# Fitting an antibody to a DUF5619 surface

How do you cover a surface that is both greasy and charged? On this DUF5619 domain-containing protein, strands bearing hydrophobic side chains run beside loops that mix aromatic, acidic and basic residues. An antibody Fv has to bury the oily parts without stranding a polar group away from water.

Target: MAIDFTQSEIDTIKKHIDGRWQKKDHGVHMGDIEVGGEEKPAAVWEDGYYTFVVLKIADGKYKNMFYFMRDKRFDTGTDEYTDLDECVDSIMKAQADFSLSKNTKGLKVEINKE

Starting design: VH: QVQLQESGAEVMKPGASVKISCKATGYTYDEYLDEWVKQRPGHGLEWIGEIIPELDEEYYNEKFKGKATFTADTSSNTAYMQLSSLTSEDSAVYYCARGQNVMEYWGQGTTLTVSS VL: DIELTQSPATLSVTPGDSVSLSCRASQSVFFFLHWYQQKSHESPRLLIKYALFRMSGIPSRFSGSGSGTDFTLSINSVETEDFGMYFCQQTNTELRTFGGGTKLEIK

In silico complex, binder last:
């Protein structure tokens, strides 16, 4: 059976986004994307040059990344999260640190080739 | 209301250079890209490259390196593209476009005709 | 370089028909595919960003789908104002590339 984000999970993601930007209705787009030949649920949102993605790779398992406008993909170096709050919080903090200092320390940096 | 206004049509001789301007009005973000696109009849849209004024960075399609040069004047909110050593292959409509990640706003296009 | 192949090259339809336009990438571009409309003698107009997200002011009859290499722009119940060229663009790589376009014309 296909997995999907529950409403509770969507609300969790939105809570982090709303808390950071102090905006109600900051857009979170939901869709399925192909990873490794399989469709996975994704939550996608944007801020300035940045695009954030949180993937649900299995029930209770999550992956995060952000993109910087020039096809540079970053993640926190953690391949799998089991706590969605931690998953969202860590990628948003990683992006904020990147933005302030352009410092990639603690980030896994890849050029998109897939 | 955001508008991108390009400079007017140009008729040029082979070997000359031309500078096309793109003035933005109504755009209030400091983080943006100014993109340049070429369109010839029958050839669709071709990305030339972009300039990112905040980062002072320029990126060019390899095909246009040495042909196109981008500059920007943030005080006048104007981007420029210079095309050098013009040939008949440079005859086209040239668009500027602006956005933070995608080409959200487009200029009206500048028609360049290169003829002997 | 990523090549984007749009098909068909031309669609001839009657207003009211529903259509699908295809864009296929030579390698994965993830979500980073965007759709533009260009009417005769006009500049391109961004319709859909990141494969799925319709821009503000774009009619709900336009929708996008797909990820990776296979993308579709759908227009439900084509209106006379929809005729023109449609281009896909990828931004997943440093070299941004456009597809060759699909012409939507009146039958």
């Amino acid at each position: 059976m296909a997995i999907d984000f529950t409403q509770s999970e969507i609300d969790t993601i939105k809570k982090h986004i709303d808390g950071r930007w102090q905006k109600k209705d900051h857009g979170v787009h939901m869709g399925d994307i192909e990873v490794g030949g399989e469709e996975k649920p994704a939550a996608v949102w944007e801020d300035g040059y940045y695009t954030f993605v949180v993937l649900k790779i299995a029930d209770g398992k999550y992956k995060n990344m952000f993109y910087f406008m020039r096809d540079k993909r970053f993640d926190t170096g953690t391949d799998e999260y089991t706590d969605l709050d931690e998953c969202v919080d860590s990628i948003m903090k990683a992006q904020a640190d990147f933005s302030l200092s352009k410092n990639t320390k603690g980030l896994k940096v890849e050029i998109n080739k897939e | 209301q955001v508008q991108l206004q390009e400079s007017g049509a140009e008729v040029m001789k082979p070997g000359a250079s031309v500078k096309i301007s793109c003035k933005a009005t109504g755009y209030t973000y400091d983080e943006y890209l100014d993109e340049w696109v070429k369109q010839r009849p029958g050839h669709g849209l071709e990305w030339i490259g972009e300039i990112i004024p905040e980062l002072d960075e320029e990126y060019y399609n390899e095909k246009f390196k040495g042909k196109a040069t981008f500059t920007a004047d943030t005080s006048s909110n104007t981007a420029y593209m210079q095309l050098s050593s013009l040939t008949s292959e440079d005859s086209a409509v040239y668009y500027c476009a602006r956005g933070q990640n995608v080409m959200e706003y487009w200029g009206q296009g500048t028609t360049l005709t290169v003829s002997s | 370089d990523i090549e984007l192949t749009q098909s068909p090259a031309t669609l001839s339809v009657t207003p009211g028909d529903s259509v699908s336009l295809s864009c296929r990438a030579s390698q994965s571009v993830f979500f980073f595919l965007h759709w533009y409309q260009q009417k005769s003698h006009e500049s391109p107009r961004l319709l859909i960003k990141y494969a799925l997200f319709r821009m503000s002011g774009i009619p709900s009859r336009f929708s996008g789908s797909g990820s990776g290499t296979d993308f579709t722009l759908s227009i439900n119940s084509v209106e006379t104002e929809d005729f023109g060229m449609y281009f896909c663009q990828q931004t997943n790589t440093e070299l941004r590339t456009f597809g060759g376009g699909t012409k939507l014309e009146i039958k």

Every structure and binding outcome here is computed, not measured. Residues are numbered sequentially along each chain, and each candidate is compared with the working design, the best so far.

## Light-chain E94R

Q: Is E94R predicted to weaken or strengthen binding?

A: Neither; it's about steady. In CDR-L3, the glutamate only grazes target D71, while arginine forms a salt bridge with it. That pairing brings no clear gain, so the working design stays.

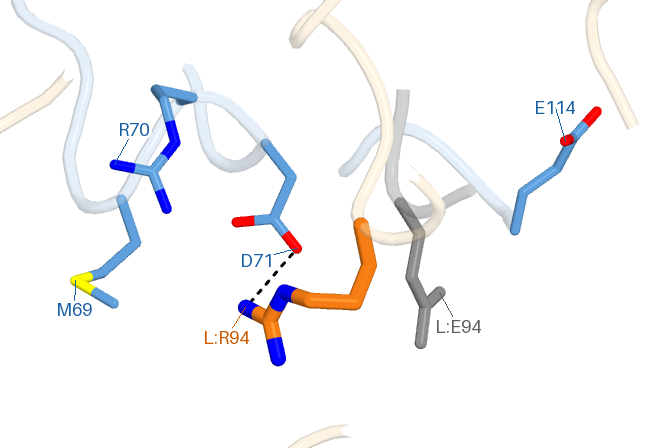
Light-chain E94R near target R70 and D71, with the old side chain gray, the new one orange and target residues blue. In every panel, a dashed line is a polar contact in that particular model; the description keeps to bonds found in a majority of the models.

## Light-chain F32Y

Q: Which bin does the prediction put F32Y in: stronger binder, weaker binder or no change?

A: Much weaker binder. This CDR-L1 phenylalanine rests against target Y67, and with tyrosine the model cannot place the antibody reliably. The added hydroxyl may lack room or a hydrogen-bond partner.

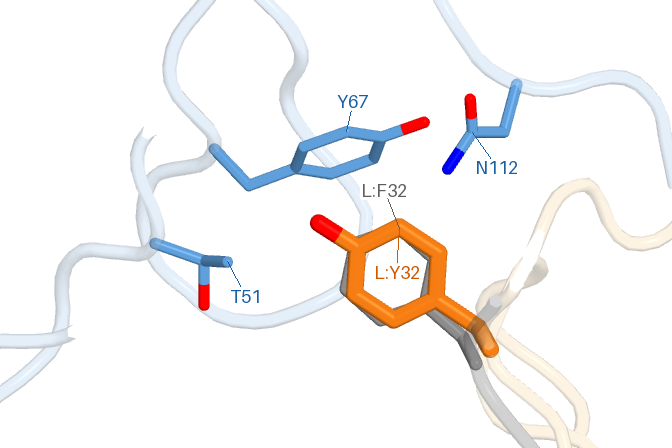
Light-chain F32Y with target T51, Y67 and N112.

## Light-chain F30Y + F32Y

Q: Does F30Y + F32Y improve modelled binding, or is it a liability?

A: It's a large liability. Light-chain F30 lies against target I33, M65 and Y67, beside F32, and the double tyrosine yields no trustworthy pose. F32Y does that alone, so F30Y cannot be judged separately.

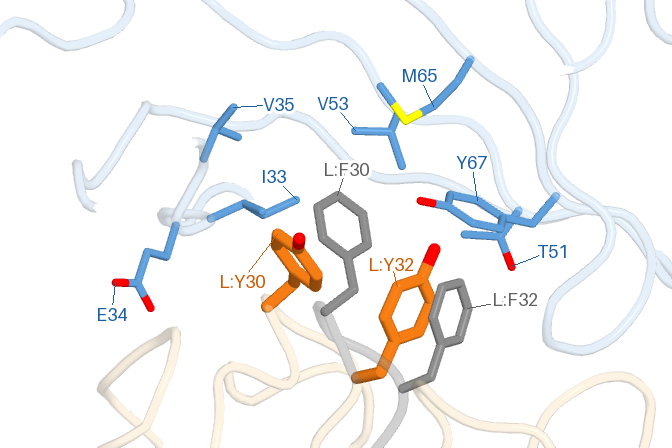
Light-chain F30Y + F32Y near target I33, M65 and Y67.

## Heavy-chain L55E + light-chain F31V

Q: If I introduce L55E + F31V, does predicted binding go down?

A: Yes, it drops sharply. Light-chain F31 covers target I33 and V44, while heavy-chain L55 in CDR-H2 skims target F68 and K102. The candidate has no dependable pose. Shrinking the ring could uncover a hydrophobic patch, but the new charge may matter too.

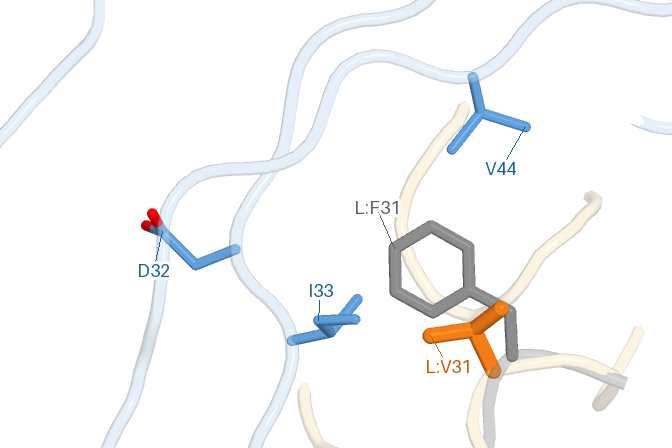
Light-chain F31V with target D32, I33 and V44.

## Heavy-chain L33V

Q: How would you characterise the computed effect of L33V on binding?

A: Roughly neutral. The CDR-H1 leucine nestles against target Y49 and M69, whereas the shorter valine only brushes target R70. That packing appears dispensable here, though leucine stays.

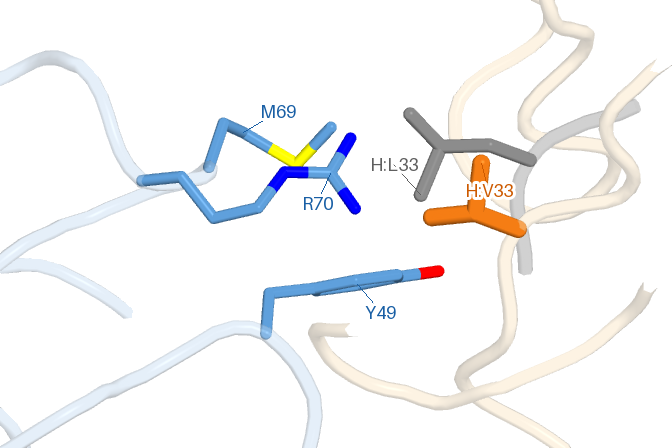
Heavy-chain L33V with target Y49, M69 and R70.

## Light-chain N92Q

Q: Is the N92Q variant predicted to bind more strongly or weakly than the working design?

A: Neither; it's about on par. The CDR-L3 asparagine hydrogen-bonds to target N112, while the longer glutamine makes only glancing contact with target R70, D71 and N112. The bond seems to contribute little.

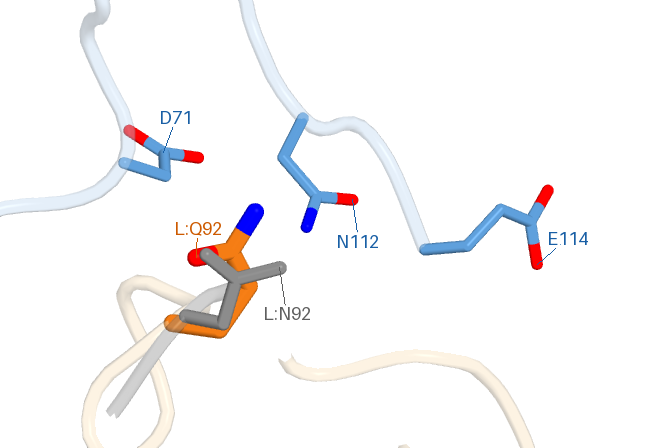
Light-chain N92Q with target D71, N112 and E114.

## Heavy-chain E31W + light-chain R96Y

Q: Does E31W + R96Y weaken or strengthen binding in the model?

A: It weakens it. Tryptophan in CDR-H1 leans on target Y49, as glutamate does. Tyrosine in CDR-L3 loses arginine's hydrogen bond to the target M69 backbone, and heavy-chain Q100 slips off target G48. This candidate alone cannot say which substitution is responsible.

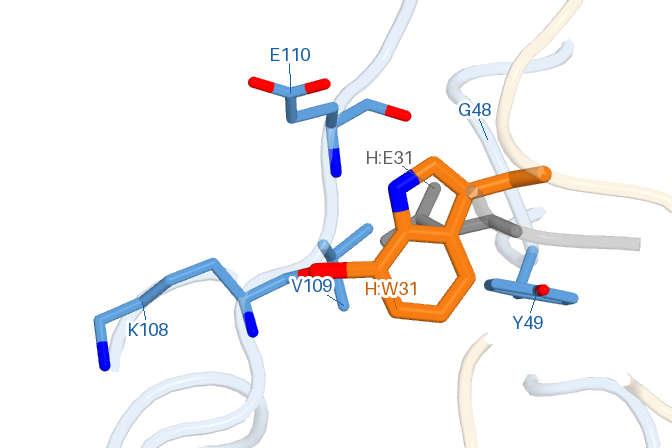
Heavy-chain E31W near target G48 and Y49.

## Heavy-chain Y32F

Q: Where does Y32F fall in the prediction: stronger, weaker or no change?

A: No real change. Either CDR-H1 ring makes only faint contact with target Y49, so the hydroxyl probably does little at the interface.

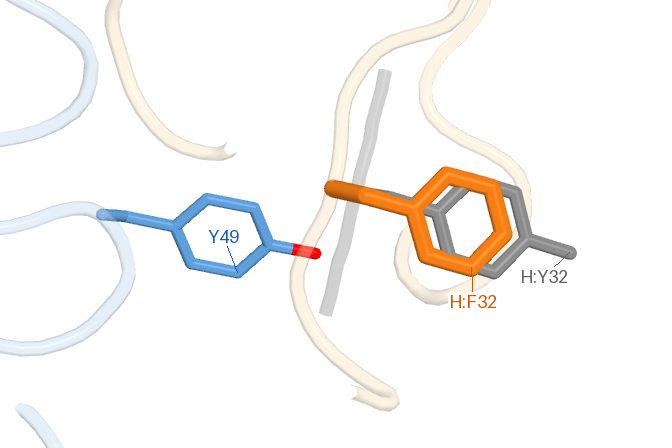
Heavy-chain Y32F beside target Y49.

## Light-chain T93S + E94S

Q: Is T93S + E94S expected to improve binding, or is it a liability?

A: Neither; it's about neutral. Both original CDR-L3 residues graze target D71; as serines, only position 94 still does. Heavy-chain N101 gains a hydrogen bond to target E46, without evident benefit.

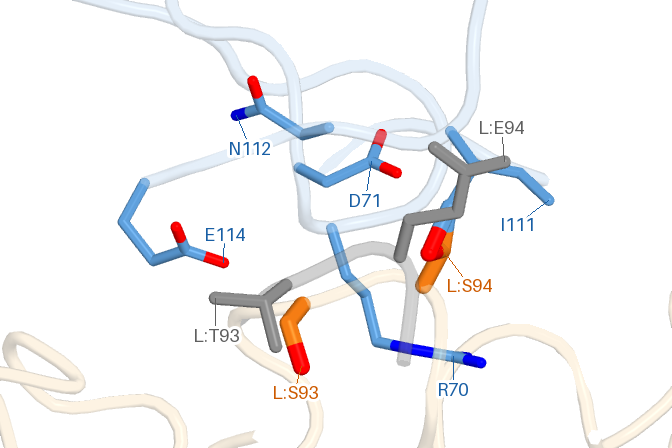
Light-chain T93S + E94S near target R70, D71 and N112.

## Light-chain R96Y

Q: If I introduce R96Y alone, does computed binding go down?

A: No, it holds about steady. Arginine bonds to the target M69 backbone but sits near the like-charged target R70. Tyrosine instead lies against R70 and hydrogen-bonds to it, apparently an even trade. The earlier loss therefore points to heavy-chain E31W or the combination.

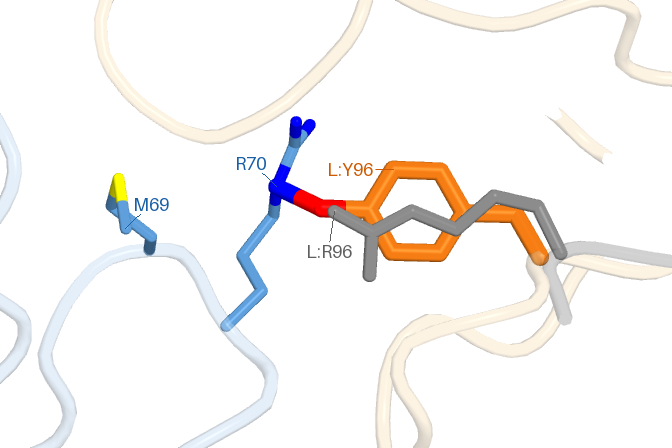
Light-chain R96Y with target M69 and R70.

## Light-chain F31Y

Q: What is the predicted effect of F31Y on binding?

A: Strongly unfavourable. The CDR-L1 phenylalanine covers target I33 and V44, and tyrosine leaves the pose unresolved. Neither aliphatic side chain can hydrogen-bond to a hydroxyl. Together with the valine-containing candidate, this suggests the patch needs a large, nonpolar ring.

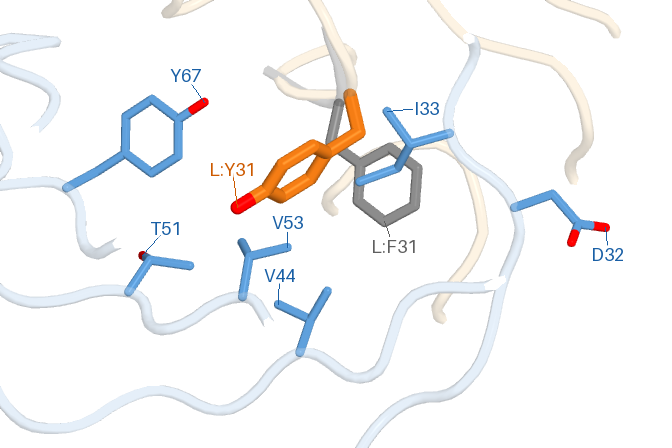
Light-chain F31Y near target I33, V44 and V53.

## Light-chain T93V

Q: Is the T93V variant a stronger or weaker modelled binder than the working design?

A: Neither; it's about level. Threonine and valine are similar in shape, and both merely skim target D71. The working design remains the starting sequence.

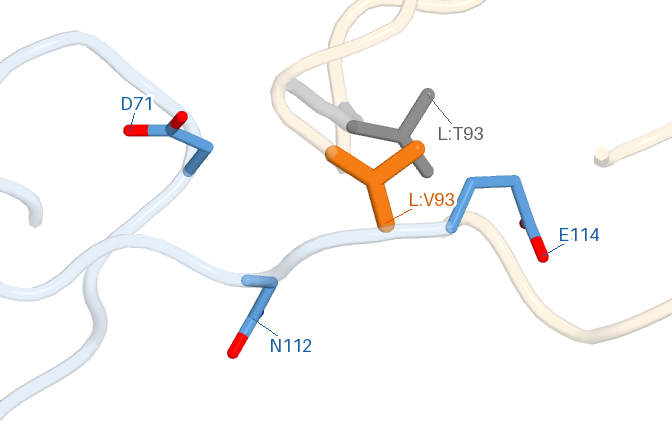
Light-chain T93V with target D71, N112 and E114.

## Light-chain T91D

Q: Is T91D expected to weaken or strengthen binding?

A: It strengthens it. The CDR-L3 threonine hardly reaches target D71, while aspartate settles against target R70. No salt bridge is assigned, but a negative charge plausibly suits a spot where target R70 and light-chain R96 crowd together. T91D joins the working design.

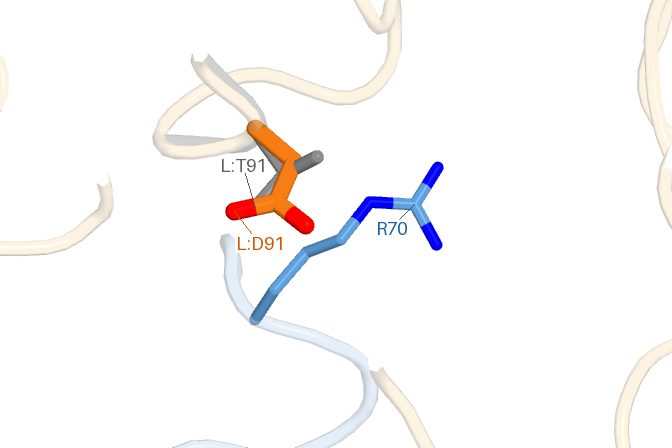
Light-chain T91D beside target R70.

## Heavy-chain Y29D + I52A

Q: Which predicted bin fits Y29D + I52A: stronger binder, weaker binder or no change?

A: Stronger binder. Position 29 in CDR-H1 grazes target K23 before and after. In CDR-H2, alanine keeps isoleucine's contact with target Y49 but gives up target M69, which heavy-chain Y59 now touches.

Target Y49 loses its hydrogen bond to heavy-chain E54 and gains one with the backbone of heavy-chain Y32. The smaller side chain may let the loops reseat, but neither substitution is tested alone. Both are carried forward.

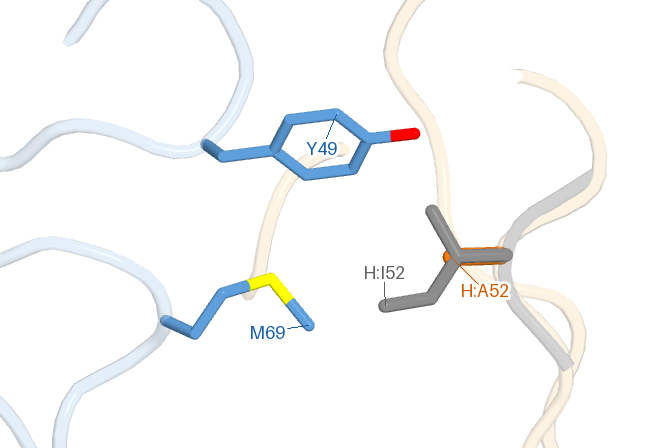
Heavy-chain I52A with target Y49 and M69.

## Light-chain E94R on the updated design

Q: Does E94R now improve predicted binding, or is it a liability?

A: It improves binding. The glutamate here sits near the like-charged target D71. Arginine removes that mismatch, lies against target M69 and D71, and keeps a backbone hydrogen bond to target R70, despite approaching its positive charge. Heavy-chain L55 also gains contact with target F68, and heavy-chain N101 bonds to the backbone of target G48 and Y50.

The same substitution was neutral earlier, so its value seems to depend on the intervening changes. It joins the working design.

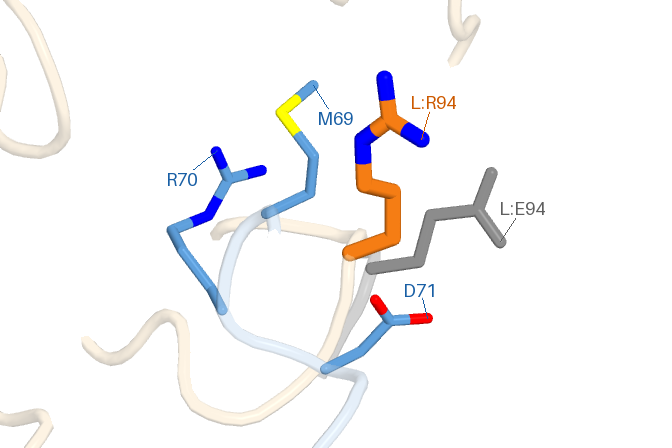
Light-chain E94R with target M69, R70 and D71.

## Light-chain F53L

Q: If I introduce F53L, does modelled binding go down?

A: Yes, it drops steeply. The CDR-L2 phenylalanine spans target H29, M30 and V44, while leucine reaches only H29. Nearby contacts rearrange, with light-chain F30 leaving target Y67 and light-chain F31 leaving target V53. The broad ring probably helps seat the whole aromatic cluster, and it stays.

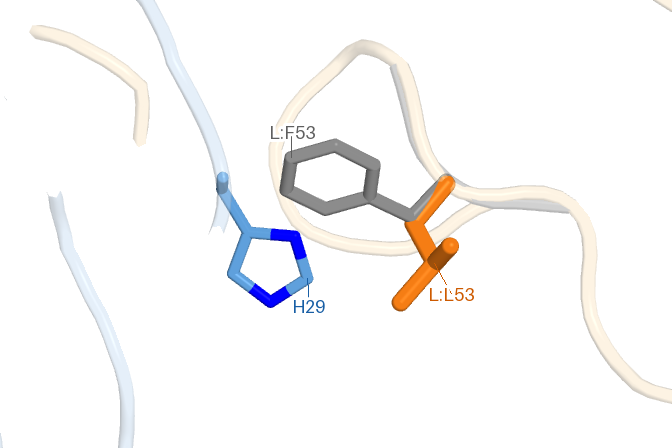
Light-chain F53L beside target H29, with the old binder laid onto the new pose.

## What this target wants

The best design combines heavy-chain Y29D + I52A with light-chain T91D + E94R. It is predicted to bind far better than the start, with a confidently modelled interface.

Final design: VH: QVQLQESGAEVMKPGASVKISCKATGYTDDEYLDEWVKQRPGHGLEWIGEIAPELDEEYYNEKFKGKATFTADTSSNTAYMQLSSLTSEDSAVYYCARGQNVMEYWGQGTTLTVSS VL: DIELTQSPATLSVTPGDSVSLSCRASQSVFFFLHWYQQKSHESPRLLIKYALFRMSGIPSRFSGSGSGTDFTLSINSVETEDFGMYFCQQDNTRLRTFGGGTKLEIK

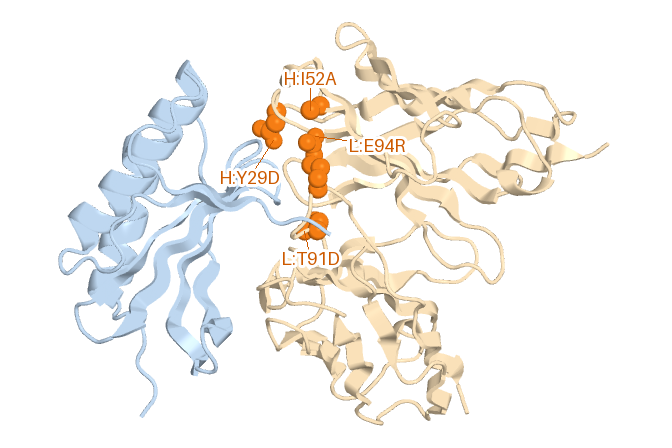
The whole final complex, with the target pale blue, the binder pale orange and side chains that differ from the start as orange spheres.

Above all, the predictions favor phenylalanine at light-chain 31, 32 and 53, over the target strands carrying H29, I33, V44 and Y67. Light-chain F30 belongs to this cluster but is never tested alone. Light-chain K49 and Y50 provide polar partners for target E46, though neither is varied.

Around target R70 and D71, the predictions favor aspartate at light-chain 91 and, with the other retained substitutions present, arginine at light-chain 94. Heavy-chain E50 keeps its salt bridge to target R70. They also favor small heavy-chain A52 beside target Y49 together with acidic heavy-chain D29, which pairs with target K24 in the final model.

Heavy-chain 32 and 33 and light-chain 92, 93 and 96 tolerate the substitutions tried individually on the starting design. The changes to avoid are tyrosine at light-chain 31 or 32, leucine at light-chain 53, and the pairs heavy-chain L55E + light-chain F31V and heavy-chain E31W + light-chain R96Y.